# Fitting a helical minibinder to a DUF4252 protein

A sheet of oily side chains ringed by charges poses a double problem. A binder has to cover the nonpolar surface closely while offering acceptable partners to the lysines and arginine at its rim. That was the task on this DUF4252 domain-containing protein from Barnesiella.

Target sequence: MLVMKRLYKILITSLLLVGTSVAQAQEGLAIAPLFAGQYNHDKQAVVVLIKGDKLKEYHLSLFRSIAITDRPDDVALFEAAVRADSSKANNSETVKSGNNTIAGYYQLPPASPGGENRFILFRKLSPDDATLIYLEGHTQLDRLIKLFINKKQ

Starting binder, 75 residues: DEERLQKLVILYIELSLRPRPVGPPPSFALRLLGKAIKKAAREADEEEGDDDDDDENVAGVDYEDAVAAGRAVLA

Modelled complex:
Amino acid sequence: MLVMKRLYKILITSLLLVGTSVAQAQEGLAIAPLFAGQYNHDKQAVVVLIKGDKLKEYHLSLFRSIAITDRPDDVALFEAAVRADSSKANNSETVKSGNNTIAGYYQLPPASPGGENRFILFRKLSPDDATLIYLEGHTQLDRLIKLFINKKQ
Amino acid sequence: DEERLQKLVILYIELSLRPRPVGPPPSFALRLLGKAIKKAAREADEEEGDDDDDDENVAGVDYEDAVAAGRAVLA
Repeated sequence: MLVMKRLYKILITSLLLVGTSVAQAQEGLAIAPLFAGQYNHDKQAVVVLIKGDKLKEYHLSLFRSIAITDRPDDVALFEAAVRADSSKANNSETVKSGNNTIAGYYQLPPASPGGENRFILFRKLSPDDATLIYLEGHTQLDRLIKLFINKKQ
Repeated sequence: DEERLQKLVILYIELSLRPRPVGPPPSFALRLLGKAIKKAAREADEEEGDDDDDDENVAGVDYEDAVAAGRAVLA
């Protein structure tokens, strides 16, 4: 019994190590750990969580955001996580300045059949400042962009 | 109230996401709006477990100041 438990732990750990490199990109979002609470008490971060009927007119059920200020290491961490998740998008739009992507807007399929679309919205305001937004809802990226980003130029 | 919360959220999303010409980052306005959103959500839902006072500064945040800060950046 105890040896079998250790064998399962070794196998699970080995699978998690390989899966951590690949399975987090496939089974979960690389941005998910950023929302696990590490910024909730950070004075250089603004963490917002809104859910329920408050966003109903936009067909959204969840809005989560982290805005960080004066934290270049965290900006780099956010960029890397968003880049890892960007390969999962079925619709996307990016904004570039030179060779640098300064905003990325990504629509991801639901985590499970019949679920809500997922959205990652990232903007790098400077090398030290960034905002990461995660949304869920029965809507499309084009509609969100039209409503909030590209109304009329 | 719930109407104020929706207006703050809209401004926050617009400020966070709209592409803008070269200019200073709107970090102050985003911080002020985020605090105002937390305050408004607490007042609209009557829930008093708003992060266990980890953000005491929300008590001093004024709705009209947050809206003005966001609109100034978007103008």

All structures and binding changes here were computed, and none was checked by experiment. Each variant was compared with the reference, the best design up to that point, and its changes were dropped unless noted otherwise.

## The first helix and the sheet

The first variant combined Q6E and L17F in the binder's first helix. Q6 had hydrogen-bonded to the backbone of target K54, while L17 lay against target L121, I133 and I149. Computed binding stayed about level. The pose shifted, with F17 reaching target Y105, F122 and R123, and E6 sitting near the like charge of target E57. Gains and losses may have cancelled.

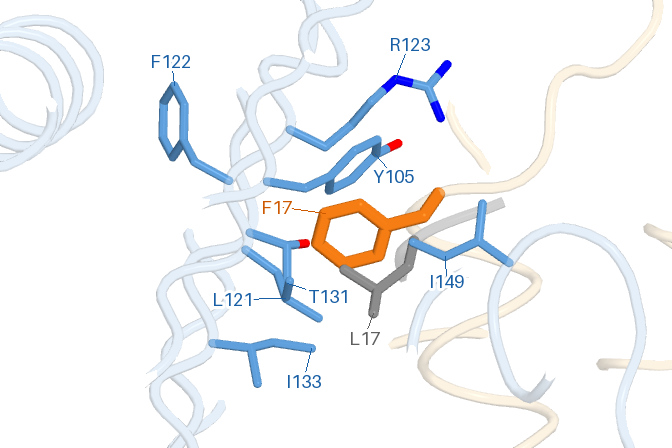
L17F near target Y105, L121 and I149, with the old side chain gray, the new one orange and target residues blue. These views use one predicted model apiece and draw its polar contacts as dashes; the description keeps to bonds found in a majority of the models.

S16V changed a serine in the same helix that only grazed target R123, T131 and I133. The variant was predicted to bind much more tightly and became the reference. In a shifted pose, valine rested against all of those residues and made a backbone hydrogen bond to R123. A compact, branched hydrocarbon probably filled this spot better than a small hydroxyl.

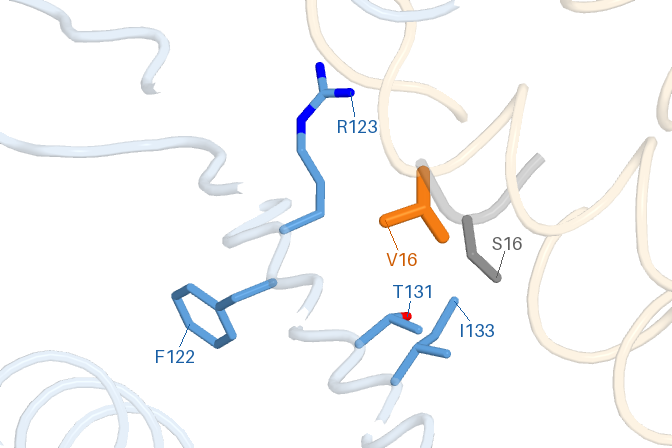
S16V beside target R123, T131 and I133.

Next came Y12M with L30Y. Y12 had covered target F63, S65, T131 and I133, and L30, in the second helix, touched target L125. Computed binding went down. Y30 added contact with target T131, but M12 only skimmed the sheet. Losing the broad ring may have mattered, though either change could have been responsible.

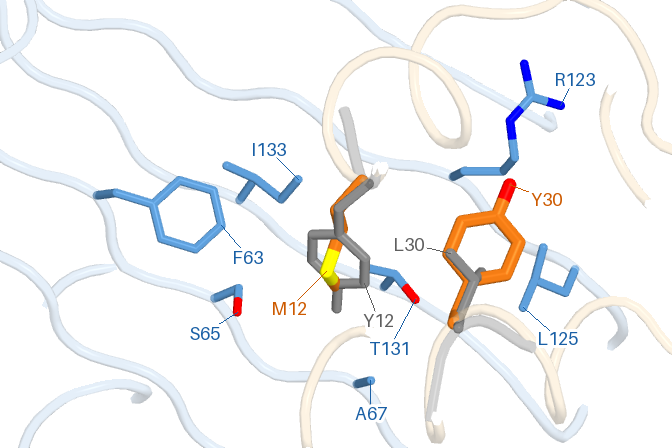
Y12M and L30Y with target F63, S65, L125, T131 and I133.

Q6E returned alongside D55L. Q6 had bonded to the target K54 backbone and touched E57 and Y58, while the binder's loop residue D55 brushed target N40. Predicted binding was essentially unchanged. E6 moved against target L55, and the new leucine found no lasting partner. Glutamate at position 6 seemed tolerable but offered no evident benefit.

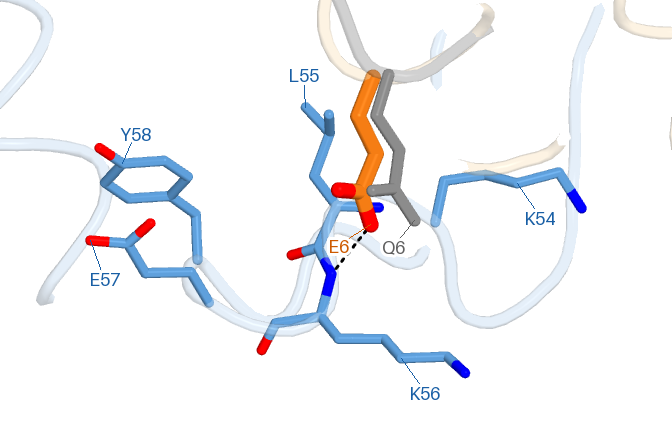
Q6E beside the target loop from K54 to Y58.

## The connecting loop and the rims

V22N and P26R altered the binder's connecting loop and second helix, where neither old residue had a steady hold on the target. This variant was expected to be a stronger binder, and both changes were kept. N22 hydrogen-bonded to target R123 and the backbone of K124 and L125. R26 lay against R123 and L125, despite sharing the arginine's charge. Satisfying exposed polar groups plausibly helped, but the two contributions were not separated.

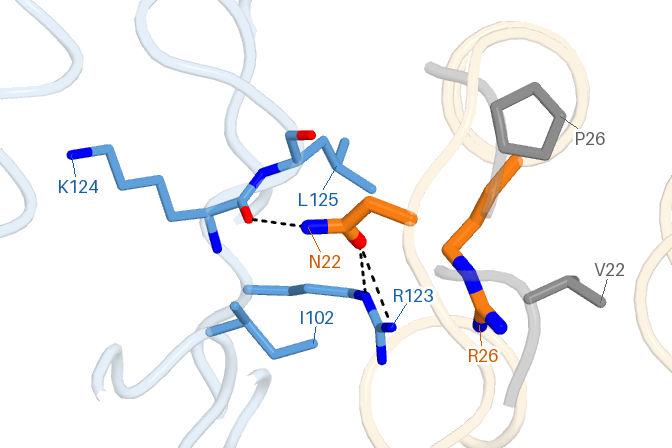
V22N and P26R near target R123, K124 and L125, with the old binder overlaid on the new pose.

At the opposite rim, L5F was paired with D45P. L5 had touched target I50, K54 and L55, and the second helix's D45 formed a salt bridge with K54. By the model, the variant was much less likely to bind. F5 lost target L55, and the salt bridge disappeared. Proline, which lacks a backbone NH, may also have disturbed the helix.

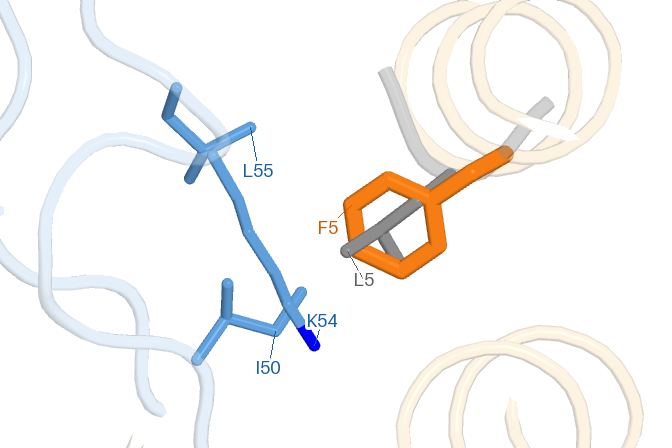
L5F among target I50, K54 and L55.

N22D put a charge on the asparagine that bonded to target R123 and the neighboring backbone. Computed binding hardly moved. Aspartate formed a salt bridge with R123 but gave up the backbone bonds, apparently an even trade.

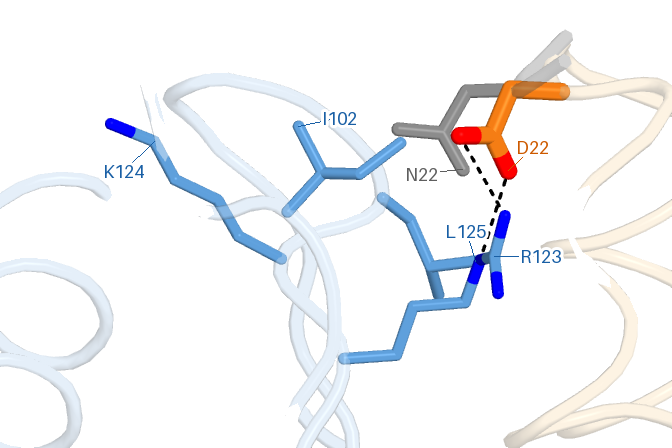
N22D beside target R123, K124 and L125.

L30F enlarged the leucine resting on target L125. It was predicted to bind more weakly. The ring reached target T131, but the binder's N22 lost its bonds to target R123 and K124. Together with the earlier tyrosine, this suggested that an aromatic ring fitted here less well than leucine.

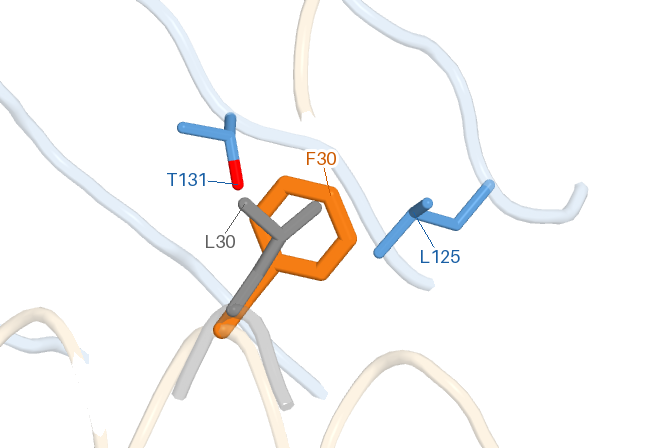
L30F with target L125 and T131.

## The central nonpolar face and its flanks

E2W and Y12L replaced a first-helix glutamate touching target K54 and the tyrosine spread over target F63, S65, T131 and I133. The pair was expected to make a far weaker binder. No reliable bound arrangement emerged, so contacts could not explain the result. Removing the tyrosine ring was one plausible cause.

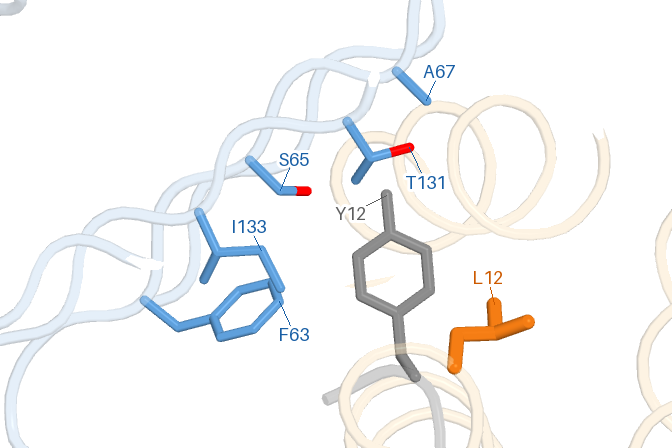
Y12L near target F63, S65, T131 and I133, with the variant overlaid on the earlier pose.

V9H came with R31Q. V9 had nestled against target L55 and F63, while R31, in the second helix, touched target V46 and bonded to T69 and the K43 backbone. Computed binding fell sharply. H9 contacted target I50 and K54 instead, and Q31 kept only V46. A polar ring on the oily face and the lost hydrogen bonds could both have been costly.

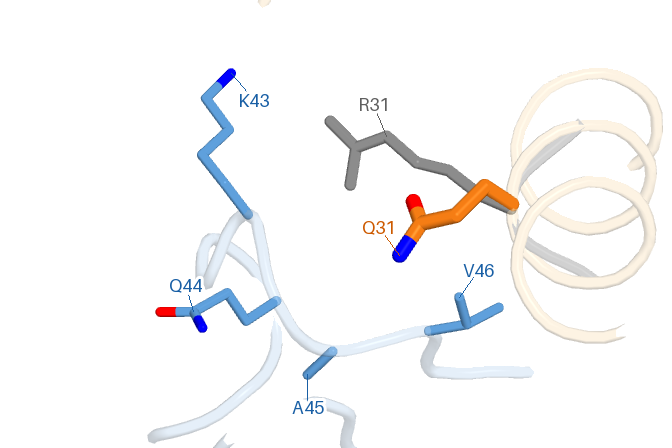
R31Q near target K43, Q44 and V46, with the old binder overlaid on the new pose.

V16Q revisited the valine seated on target L121, T131 and I133. The model made this variant far less likely to bind. Glutamine hydrogen-bonded to T131, but the pose shifted and the binder's Y12 lost target T131 and I133. With serine also inferior, position 16 appeared to need a compact nonpolar group.

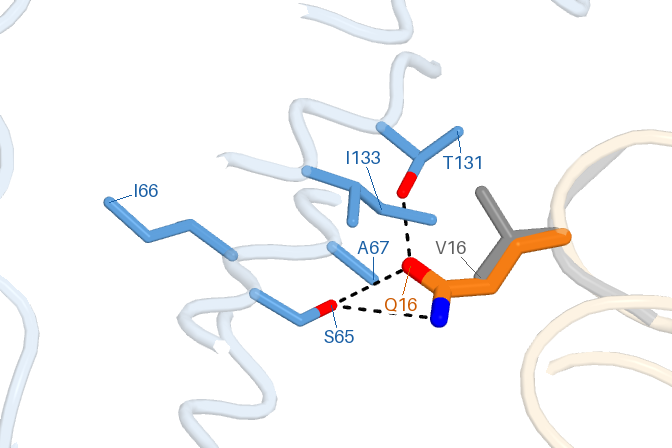
V16Q near target T131 and I133, with the old binder overlaid on the new pose.

E14K and L15G changed adjacent first-helix residues. E14 had touched target F148 and paired with K151, whereas L15 merely brushed target R123. Predicted binding was much weaker. The pose moved, K14 kept F148 but lost the salt bridge, and G15 made no stable contact. Charge reversal and glycine's tendency to loosen helices were both possible causes.

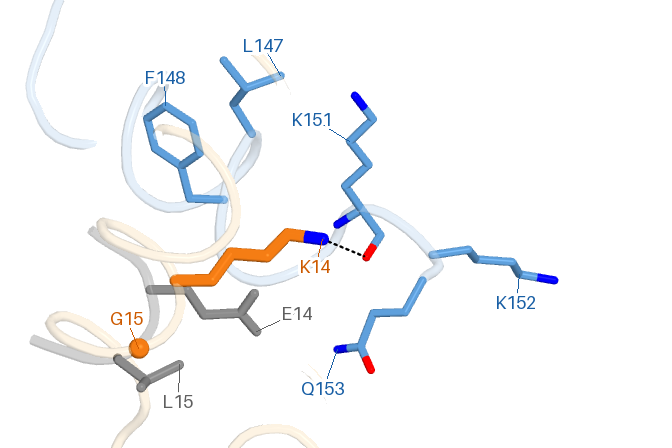
E14K and L15G near target F148 and K151.

L17I and N22W replaced the leucine against target L121, I145 and I149 and the asparagine bonded around target R123. Computed binding declined. I17 stayed well engaged, gaining target Y105 and F148 while losing I145, but W22 had no consistent partner. The missing polar contacts seemed the likelier explanation.

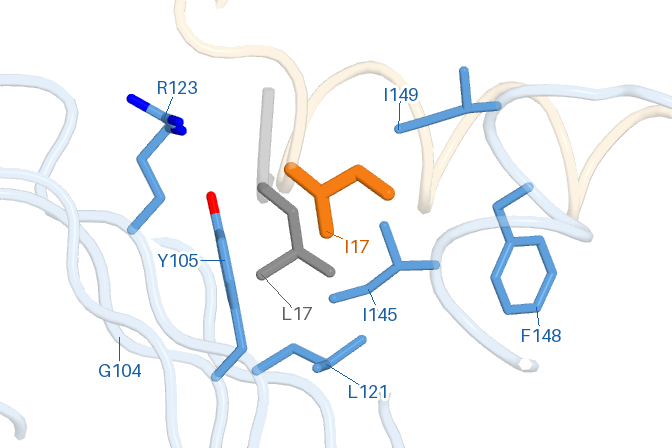
L17I among target Y105, L121, I145, F148 and I149.

## The ends of the first helix and neighboring contacts

E2Q was combined with R18D. E2 had touched target K54, and the loop residue R18 lay against target K151 while bonding to R123 through its backbone. The variant was predicted to bind more tightly and became the reference. Q2 gained a hydrogen bond to the K54 backbone, and D18 kept the R123 bond. Removing a positive charge near K151 may have eased repulsion, though neither change was tested alone.

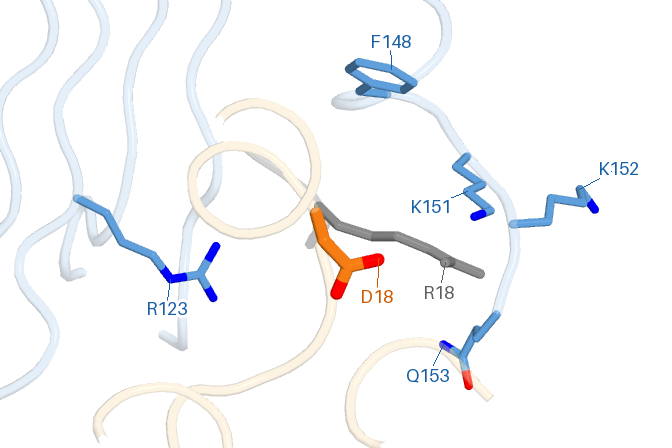
R18D near target R123, F148 and K151.

Y12D and N22S shortened the tyrosine covering target F63 and I133 and the asparagine holding target R123, K124 and L125. A much weaker binder was expected. S22 kept a bond to R123 but lost those to the backbone, and D12 scarcely reached the sheet. Putting a charge over nonpolar surface was probably expensive.

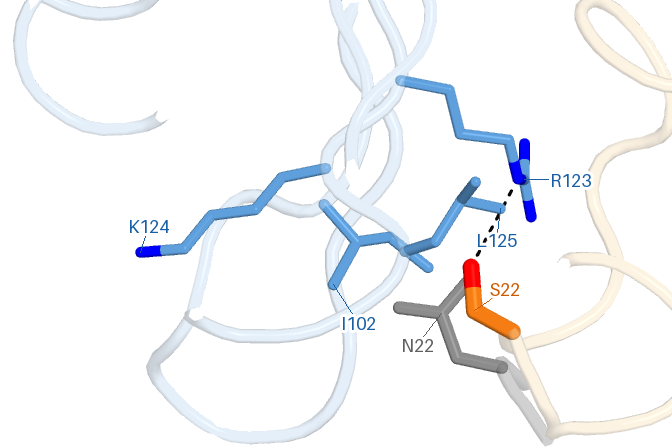
N22S beside target R123, K124 and L125.

L15A and A41L changed a leucine grazing target R123 and a second-helix alanine touching target I50. Computed binding went down. A15 remained peripheral, while L41 reached target K54 and the binder's L5 lost target I50 and L55. The larger residue may have crowded its neighbor.

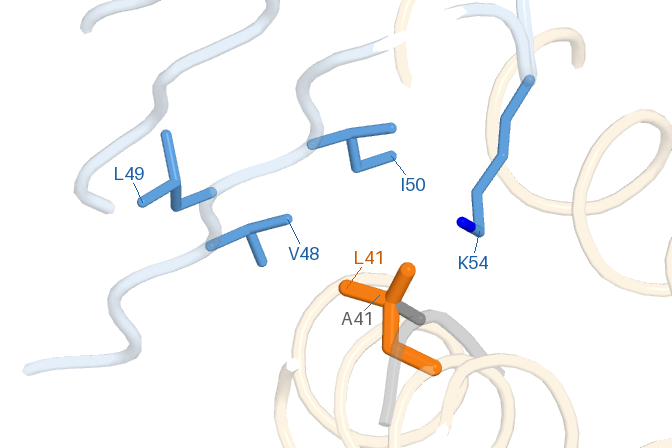
A41L near target I50 and K54.

Q6Y and L17Y replaced the glutamine bonded to target K56 and E57 and the leucine against target L121, I145, F148 and I149. By the model, binding was far less likely. Y6 retained backbone bonds to the target loop, while Y17 bonded to target E93 and left L121, I145 and F148. Since phenylalanine had seemed tolerable at 17, the hydroxyl may have drawn the ring away, although Q6Y could have contributed.

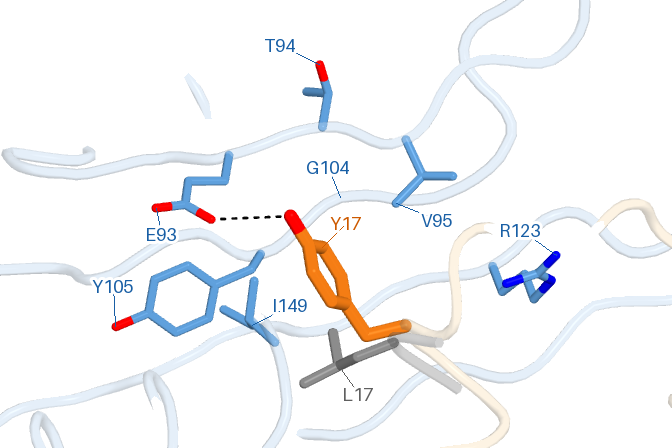
L17Y near target E93, V95, Y105 and I149.

## What this target wants

The best design carried E2Q, S16V, R18D, V22N and P26R. It was predicted to bind much more tightly than the start, with a confidently modelled interface.

Final binder: DQERLQKLVILYIELVLDPRPNGPPRSFALRLLGKAIKKAAREADEEEGDDDDDDENVAGVDYEDAVAAGRAVLA

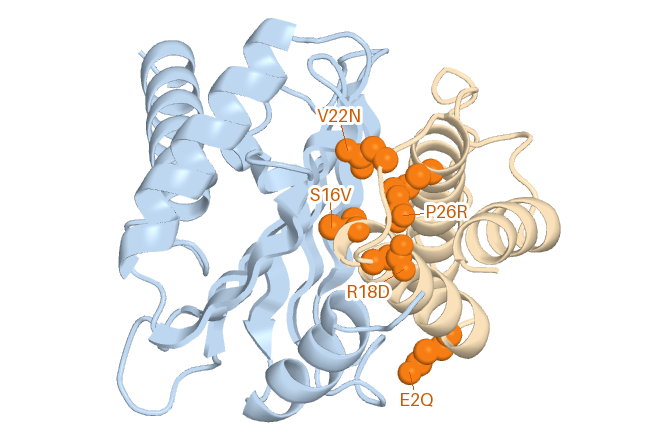
The final complex, with the target pale blue, the binder pale orange and the changed side chains as orange spheres.

The predictions favored a nonpolar stripe along the binder's first helix, made of L5, V9, I10, Y12, I13, V16 and L17, covering target L55, F63, L121, I133 and F148. The clearest single lesson was a compact hydrophobic side chain at 16. Tyrosine at 12 also looked important, since every replacement accompanied weaker predicted binding, though always with a second change.

At the rims, the predictions favored polar partners: Q2 and Q6 for the target loop from K54 to E57, E14 and D45 opposite target K151 and K54, and asparagine or aspartate at 22 for target R123. D18 and R26 were supported only as members of pairs.

They argued against polar side chains at 16 and aromatic rings at 30. More tentatively, they disfavored polar rings at 9 and 17, extra bulk at 5 and 41, lysine at 14, glutamine at 31, and glycine or proline within the helices.